# A helical minibinder against a Heligmosomidae DUF4440 protein

A tyrosine on one of the target's strands stands out at this site, with both nonpolar and hydrogen-bonding side chains of the binder gathered around it. The target is a DUF4440 domain-containing protein from Heligmosomidae, and the binder is an 89-residue miniprotein.

Target sequence: METFYSSGNIDKLIEYYHPDAVSVDKGRNIAYGIQGIKQMYSKYFGAYGPTKFEVTDEKYQGTEDYLVLHCRCKMESKIQGAEDVRIVSIWKKHDGKWLVYHEEYSDAT

Starting binder: QSVDELDSILKKDPKERKKLINILLKIIVKDDDDDDDDDDDEEILSILKSLSSRQLAFLYNLHKNIGMDSPSMKSIMMHQYLFNSLFIQ

Structure prediction before any mutation:
């Protein structure tokens, strides 16, 4: 699926999001719900374009119904250049399926 | 085995990377729903091959340490893949 970069991929990605999910880009934007998150990812796709990721400091913790994932991500965007971010995602078990309930991006400096 | 240690092994040894991909495939497919679709297996394999060594190491470490079931592992894998598809070319 090389370069299968389309609104279809955003639609598929959002299937893994809880209906009440919130995505926070600290100091930039807050996306509420599936429609807000779709709009956020569409904006980021345009703004960042092709980007190389180097992920470190992966941590996880959780219970039967909640999983919290942390990582640090060094991004190399052809458009935006180098960025270093911290990512937190909280997954919640919803009707027997794990969905992203919250995610947060912040500067990792 | 930490994510850092396993990642280092996978980057240095293509045979170990291939072995881990096959292990993860079996974990993810084993407890998928009642739909036993062979096309699904090929799609999952293709997705696993597209992931970085670090992503594969993280999935394995998550499974080993938390004992997540196949649907949960598949969900996390798919999210990684779809997120990557928006930004990694």
């Amino acid at each position: 699926m090389e370069t299968f970069y389309s609104s279809g991929n955003i639609d598929k990605l959002i299937e893994y999001y809880h209906p009440d999910a919130v995505s926070v880009d600290k100091g930039r934007n807050i996306a509420y719900g599936i429609q807000g998150i779709k709009q956020m990812y569409s904006k980021y796709f345009g703004a960042y374009g092709p980007t190389k990721f180097e992920v470190t400091d992966e941590k996880y913790q959780g219970t039967e119904d909640y999983l919290v994932l942390h990582c640090r991500c060094k991004m190399e965007s052809k458009i935006q250049g180098a960025e270093d971010v911290r990512i937190v995602s909280i997954w919640k078990k919803h009707d027997g399926k794990w969905l992203v309930y919250h995610e947060e991006y912040s500067d990792a400096t | 085995q930490s994510v850092d240690e396993l990642d280092s092994i996978l980057k240095k040894d293509p045979k170990e990377r291939k072995k881990l991909i096959n292990i993860l495939l079996k974990i993810i497919v084993k407890d998928d729903d009642d739909d036993d679709d062979d096309d699904d297996d090929e799609e999952i394999l293709s997705i696993l091959k597209s992931l970085s060594s670090r992503q594969l190491a993280f999935l394995y470490n998550l499974h080993k340490n938390i004992g997540m079931d196949s649907p949960s592992m598949k969900s996390i894998m798919m999210h990684q893949y779809l997120f990557n598809s928006l930004f990694i070319q």

That tyrosine, Tyr60, faces the binder's fourth helix. The fifth helix runs from the target's Trp98 and Trp91, past Leu13, toward Tyr41 and Phe53. Nothing here is measured: structures and outcomes alike are computed predictions. Each mutant alters the working design, meaning the best binder so far, and is compared with it.

## The aromatic patch and the strand contacts

Leu86Ile/Phe87Arg changes the end of helix 5. Leu86 rests against the target's Ile10 and Tyr41, while Phe87 sits among Tyr44, Phe45, Tyr48 and Phe53 and pairs its backbone with that of Thr51. The mutant is predicted to impair binding and is dropped. Ile86 shifts to target Phe45, and Arg87 only grazes Tyr5 and Thr51, without the backbone bond. A charge probably suits this aromatic patch poorly, though either mutation could contribute.

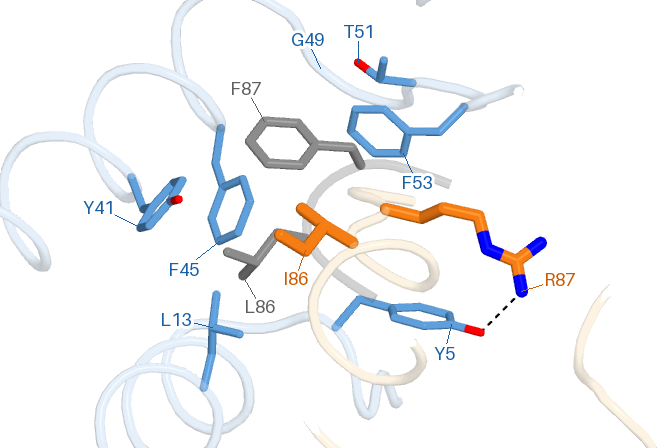
Phe87Arg and Leu86Ile near target Tyr41, Phe45, Thr51 and Phe53, with old side chains gray, new ones orange and target residues blue. Here and below, any dashes link polar atoms that lie close in one sampled model; the text goes by what most predictions agree on, which may be fewer bonds.

In helix 4, Arg54 forms a salt bridge with the target's Glu58 and a hydrogen bond to its Val55 backbone; in helix 5, Ile76 touches target Trp91. Changing both, as Arg54Leu/Ile76Met, is predicted to impair binding. Met76 still meets Trp91 and Leu54 still meets Val55, but both polar links are gone, which is the likelier cost.

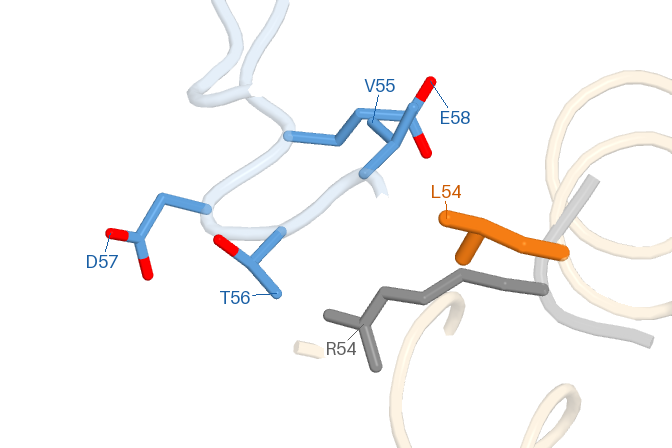
Arg54Leu beside target residues Val55 to Glu58.

Ser75Ile enlarges a helix 5 residue that lies against target Tyr16. Predicted binding is essentially unchanged, so the starting design stays. The isoleucine also reaches the target's Trp91, Lys97 and Trp98, while binder Met68 loses target Leu67. The wider contact brings no evident benefit.

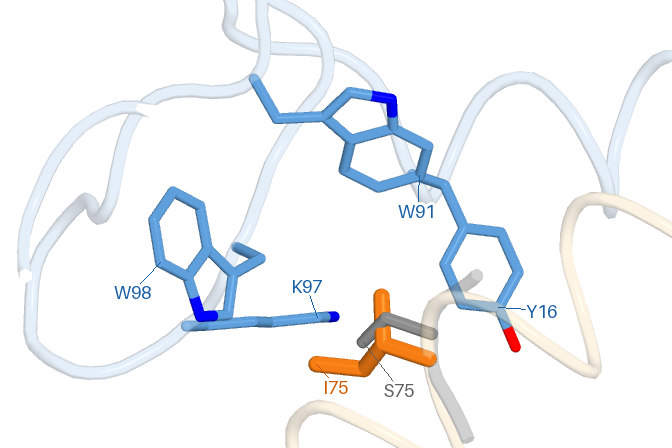
Ser75Ile among target Tyr16, Trp91, Lys97 and Trp98.

Val3Ile/Ile66Gln alters a helix 1 valine that scarcely reaches target Glu58 and a helix 4 isoleucine that leans on Tyr60. The pair is predicted to improve binding and becomes the working design. Ile3 settles against Glu58, Gln66 meets target Leu67, and the binder's Asp4 no longer sits close to Glu58. Relief of that repulsion may help, but neither mutation can be credited from this pair alone.

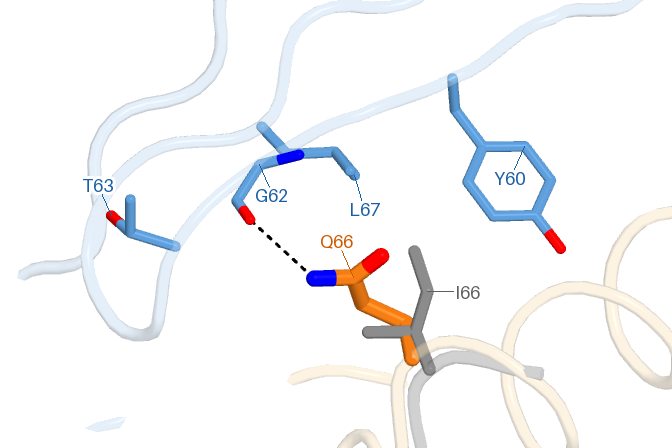
Ile66Gln near target Tyr60 and Leu67.

Ile3Val/Phe83Trp reverts the residue against Glu58 and enlarges a helix 5 ring that contacts the target's Tyr41 and Phe53. Predicted binding holds level, and neither is kept. Val3 draws back from Glu58, while Trp83 retains both partners, touches target Ile87 and hydrogen-bonds to target Tyr105. A loss and a gain may cancel, or both may be minor.

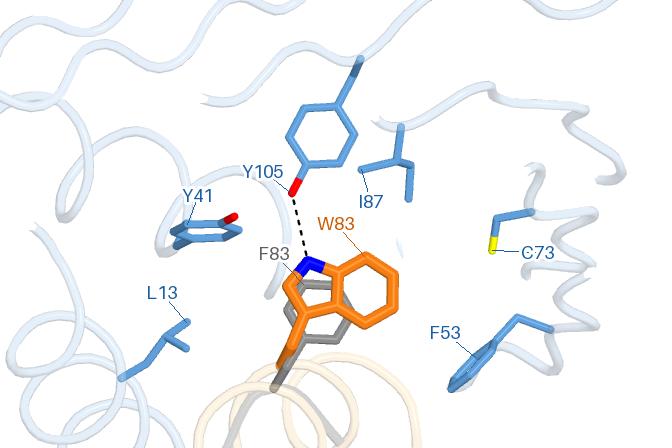
Phe83Trp with target Tyr41, Phe53, Ile87 and Tyr105.

The binder's Leu62 lies against target Tyr60 and Leu67, and its Ile88, in the tail, against Phe53. Swapping isomers with Leu62Ile/Ile88Leu makes no appreciable difference to predicted binding and is not adopted. Both keep their partners, suggesting some tolerance for branching.

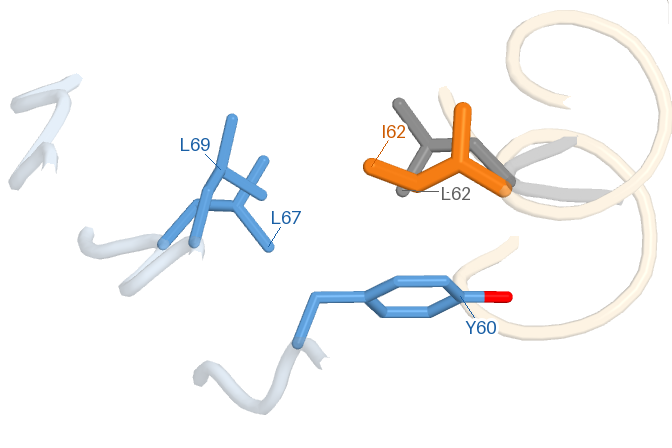
Leu62Ile beside target Tyr60, Leu67 and Leu69.

## Around the target's tryptophans

Arg54Trp/His79Phe replaces the arginine bonded to Val55 and Glu58, along with a helix 5 histidine that contacts target Leu13 and Trp91 and hydrogen-bonds to Tyr17. Together they are predicted to impair binding. Trp54 merely lies against Glu58, and binder Asn61 loses its backbone bond to Tyr60. Phe79 adds the target's Tyr16 and Val100 but gives up the Tyr17 bond. Extra nonpolar surface apparently fails to repay the lost polar interactions.

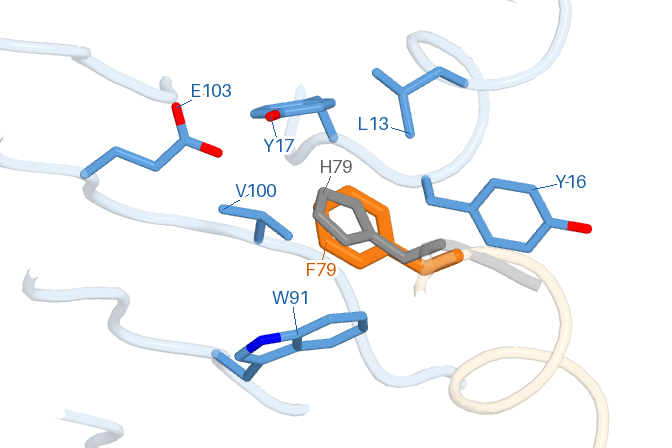
His79Phe among target Leu13, Tyr16, Tyr17, Trp91 and Val100.

Early in helix 5, Ser72 hydrogen-bonds to the target's Trp98 and Gly96 backbone. Ser72Leu is predicted to improve binding and joins the working design. The leucine forgoes those bonds and fits against target Leu67 and Trp98, contacts that the binder's Gln66 and Met68 respectively give up. It probably covers this hydrophobic surface better than a small hydroxyl can.

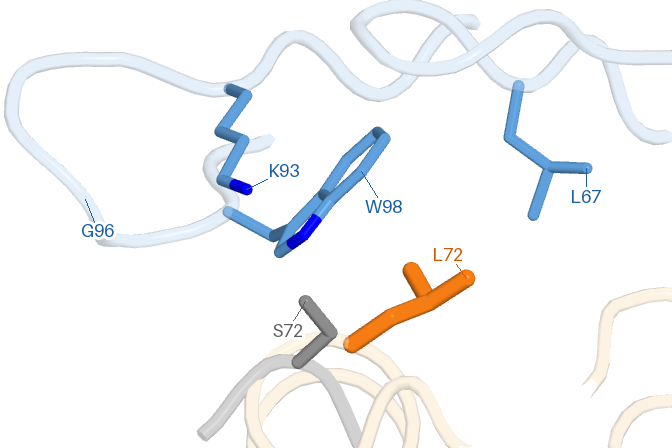
Ser72Leu with target Leu67, Lys93, Gly96 and Trp98.

## The target's N-terminal helix and the Tyr60 strand

Arg54Met/Leu86Ala removes the charge facing Glu58 and shortens a leucine that now touches target Asn9 and Ile10. This is predicted to impair binding severely. Met54 contacts Val55 and Glu58 without polar bonds, Ala86 meets target Phe45 instead, and binder Ser85 loses its hydrogen bond to Asn9. Both regions plausibly suffer.

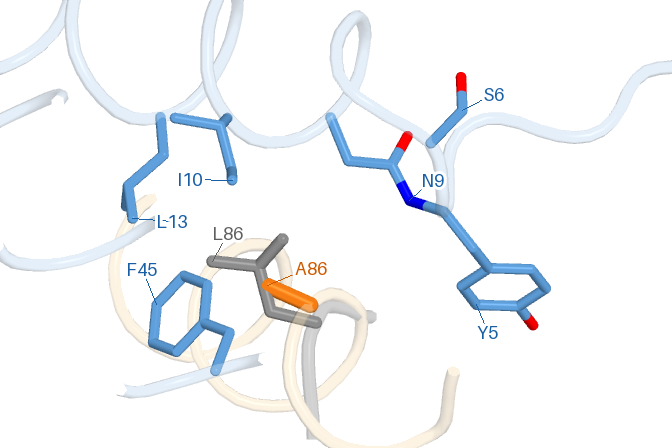
Leu86Ala near target Asn9, Ile10 and Phe45.

Phe58Leu/Leu86Glu changes that same leucine and the binder's Phe58, which spans target Glu58, Tyr60 and Leu69. Predicted binding stays about where it was, and the working design stands. Leu58 keeps the ring's partners, and Glu86 lies along the target's Asn9 and Phe45. Side-chain reach may matter more than hydrophobicity at position 86.

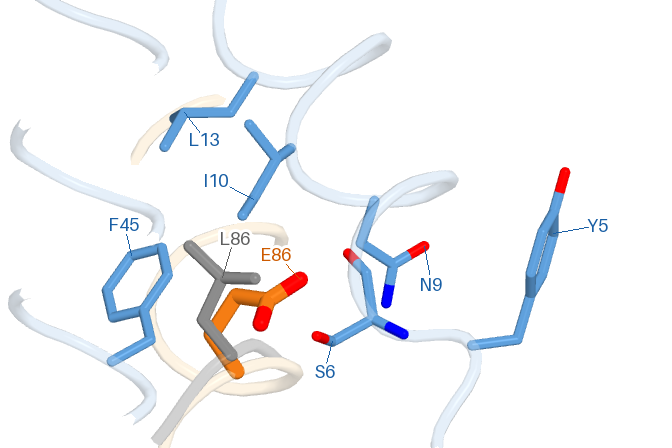
Leu86Glu near target Asn9, Ile10 and Phe45.

Asp69Ala/Leu86Gly trims a loop aspartate that brushes target Lys93 and Trp98, and removes the side chain against Asn9 and Ile10. The mutant is predicted to impair binding greatly. It cannot be placed reliably on the target, so there are no new contacts to interpret. Glycine might fray helix 5, but losing the aspartate could matter too.

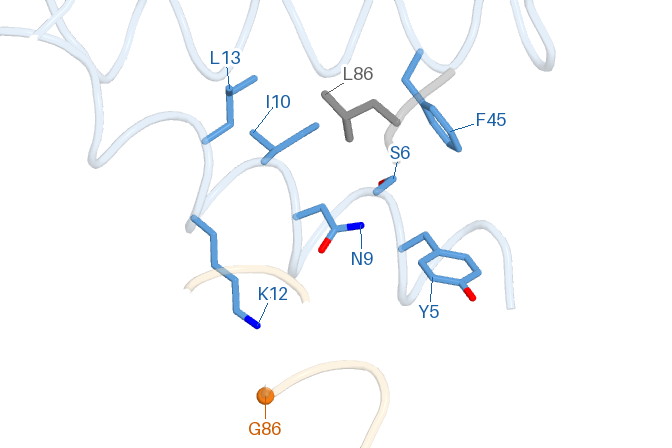
Leu86Gly, laid onto the working design's pose, near target Asn9, Ile10 and Leu13.

Within helix 4, Arg54Ile/Leu62Phe replaces the salt-bridging arginine and a leucine that touches target Tyr60 and Leu67, with a backbone hydrogen bond to the former. The combination is predicted to impair binding sharply. Ile54 hardly reaches Val55 or Glu58, and Phe62 keeps its neighbours but not the bond. Losing the arginine is again a likely cause, though the larger ring may add to it.

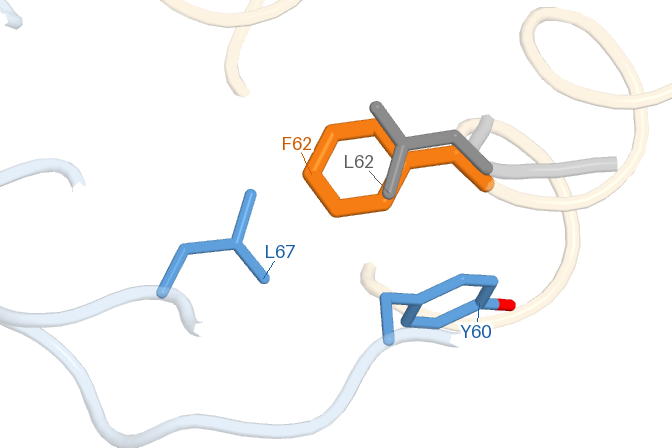
Leu62Phe against target Tyr60 and Leu67.

## The periphery and the faces of helices 4 and 5

Ser46Glu puts a charge on helix 3, where the serine has no steady contact with the target. The predicted effect on binding is neutral, and the serine stays. The glutamate likewise finds no lasting partner, presumably being too far away.

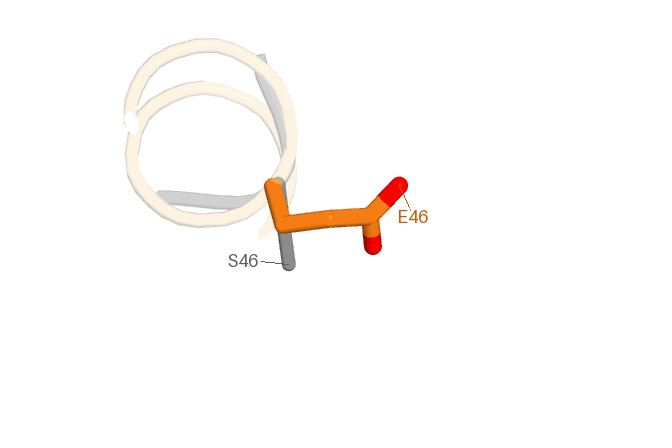
Ser46Glu, with no target residue close enough to be drawn.

Ile3Leu/Leu72Asn alters the isoleucine against target Glu58 and the leucine against Leu67 and Trp98. It is predicted to impair binding by a wide margin. Leu3 keeps its contact. Asn72 hydrogen-bonds to Trp98 but leaves Leu67, while binder Ser75 loses its hold on Trp98 and Asn61 loses a bond to Tyr60. Taken with the serine, this suggests that position 72 prefers a nonpolar side chain, although Leu3 is not tested alone.

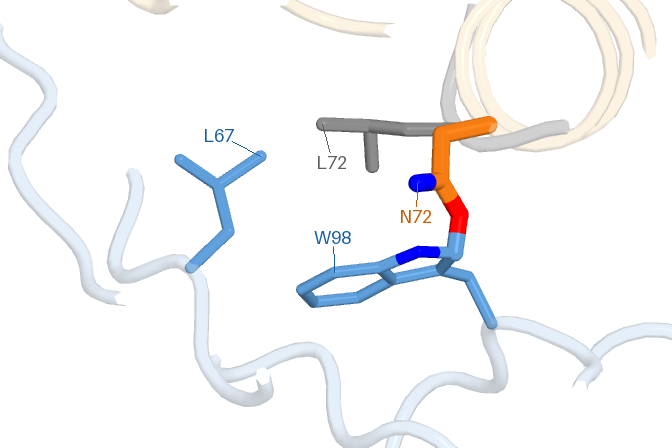
Leu72Asn beside target Leu67 and Trp98.

Ser85Gln lengthens a helix 5 residue hydrogen-bonded to target Asn9. Predicted binding is much the same, and the mutation is left behind. Gln85 only skims Asn9, and binder Leu86 loses touch with it, so that bond seems dispensable.

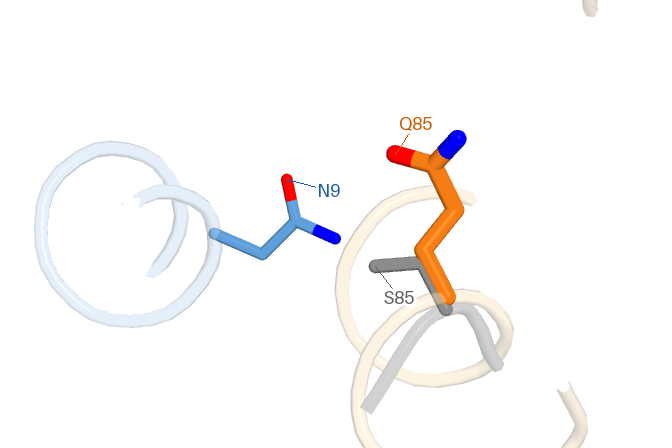
Ser85Gln next to target Asn9.

Arg54Gly removes the side chain that links to the target's Val55 backbone and Glu58. On its own, it is predicted to impair binding heavily. Gly54 retains only a faint contact with Glu58, and binder Ile88 slips off Phe53. Glycine may also loosen the helix, but every replacement tried here loses the same polar links, making them the likely common cause.

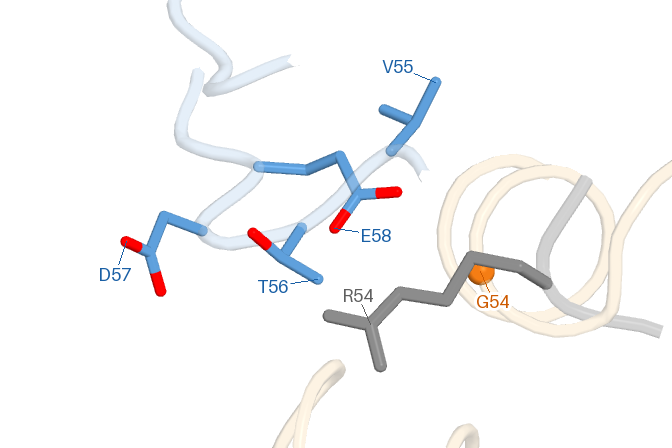
Arg54Gly beside target residues Val55 to Glu58.

Pro71Ala/Phe83Met changes two helix 5 residues: a proline at the fringe of target Gly96 and Trp98, and the ring against Tyr41 and Phe53. The pair is predicted to improve binding and is carried forward. Ala71 remains peripheral, Met83 keeps Tyr41 and trades Phe53 for target Leu13, and the Ser85 bond to Asn9 disappears. Flexible methionine may fit better, or alanine may suit the helix; the contacts do not settle which.

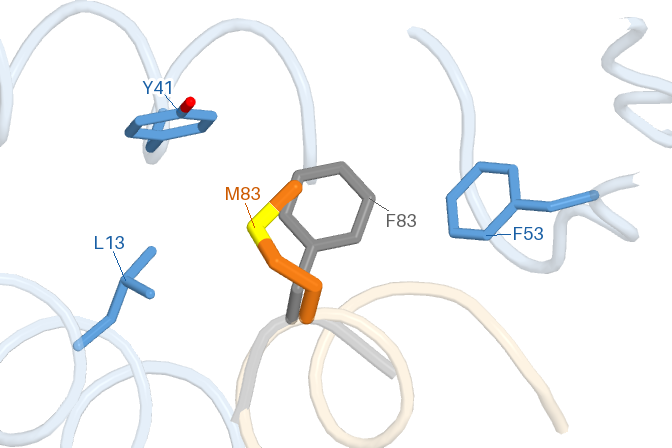
Phe83Met among target Leu13, Tyr41 and Phe53.

## The whole interface

The best design carries Val3Ile/Ile66Gln/Pro71Ala/Ser72Leu/Phe83Met. It is predicted to bind far better than the start, and its interface is modelled with confidence. Here Gln66 lies against target Tyr60, and Asp69 forms a salt bridge with target Lys93.

Final binder: QSIDELDSILKKDPKERKKLINILLKIIVKDDDDDDDDDDDEEILSILKSLSSRQLAFLYNLHKNQGMDSALMKSIMMHQYLMNSLFIQ

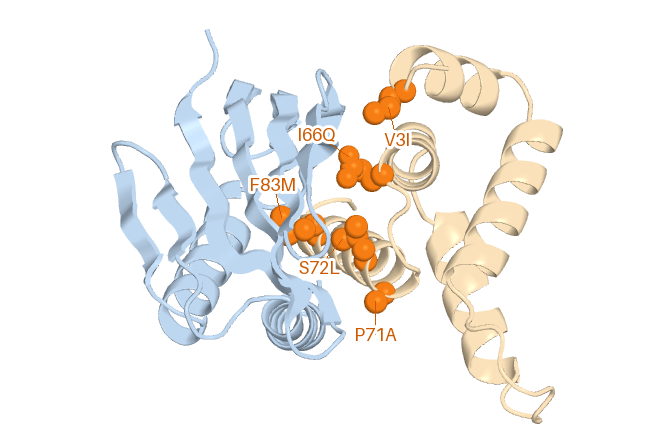
The final complex, with the target pale blue, the binder pale orange and side chains that differ from the start as orange spheres.

On the binder's helix 4, the predictions favor arginine at 54, reaching the target's Glu58 and Val55 backbone. They also favor keeping target Tyr60 enclosed, with hydrophobic residues at binder positions 58 and 62, where some change of shape is tolerated. The binder's Asn61 and Asn65 hydrogen-bond to that tyrosine, though neither is varied.

On helix 5, they favor leucine at 72, against target Leu67 and Trp98. With less certainty, because these mutations come in pairs, they favor a hydrogen-bonding histidine at 79, a hydrophobic residue such as methionine at 83, a side chain of about leucine's reach at 86, and an aromatic ring at 87. They argue against removing Arg54, making 72 polar, shrinking 86 to alanine or glycine, and putting arginine into the aromatic patch. Added bulk alone, as at 75, brings no predicted gain.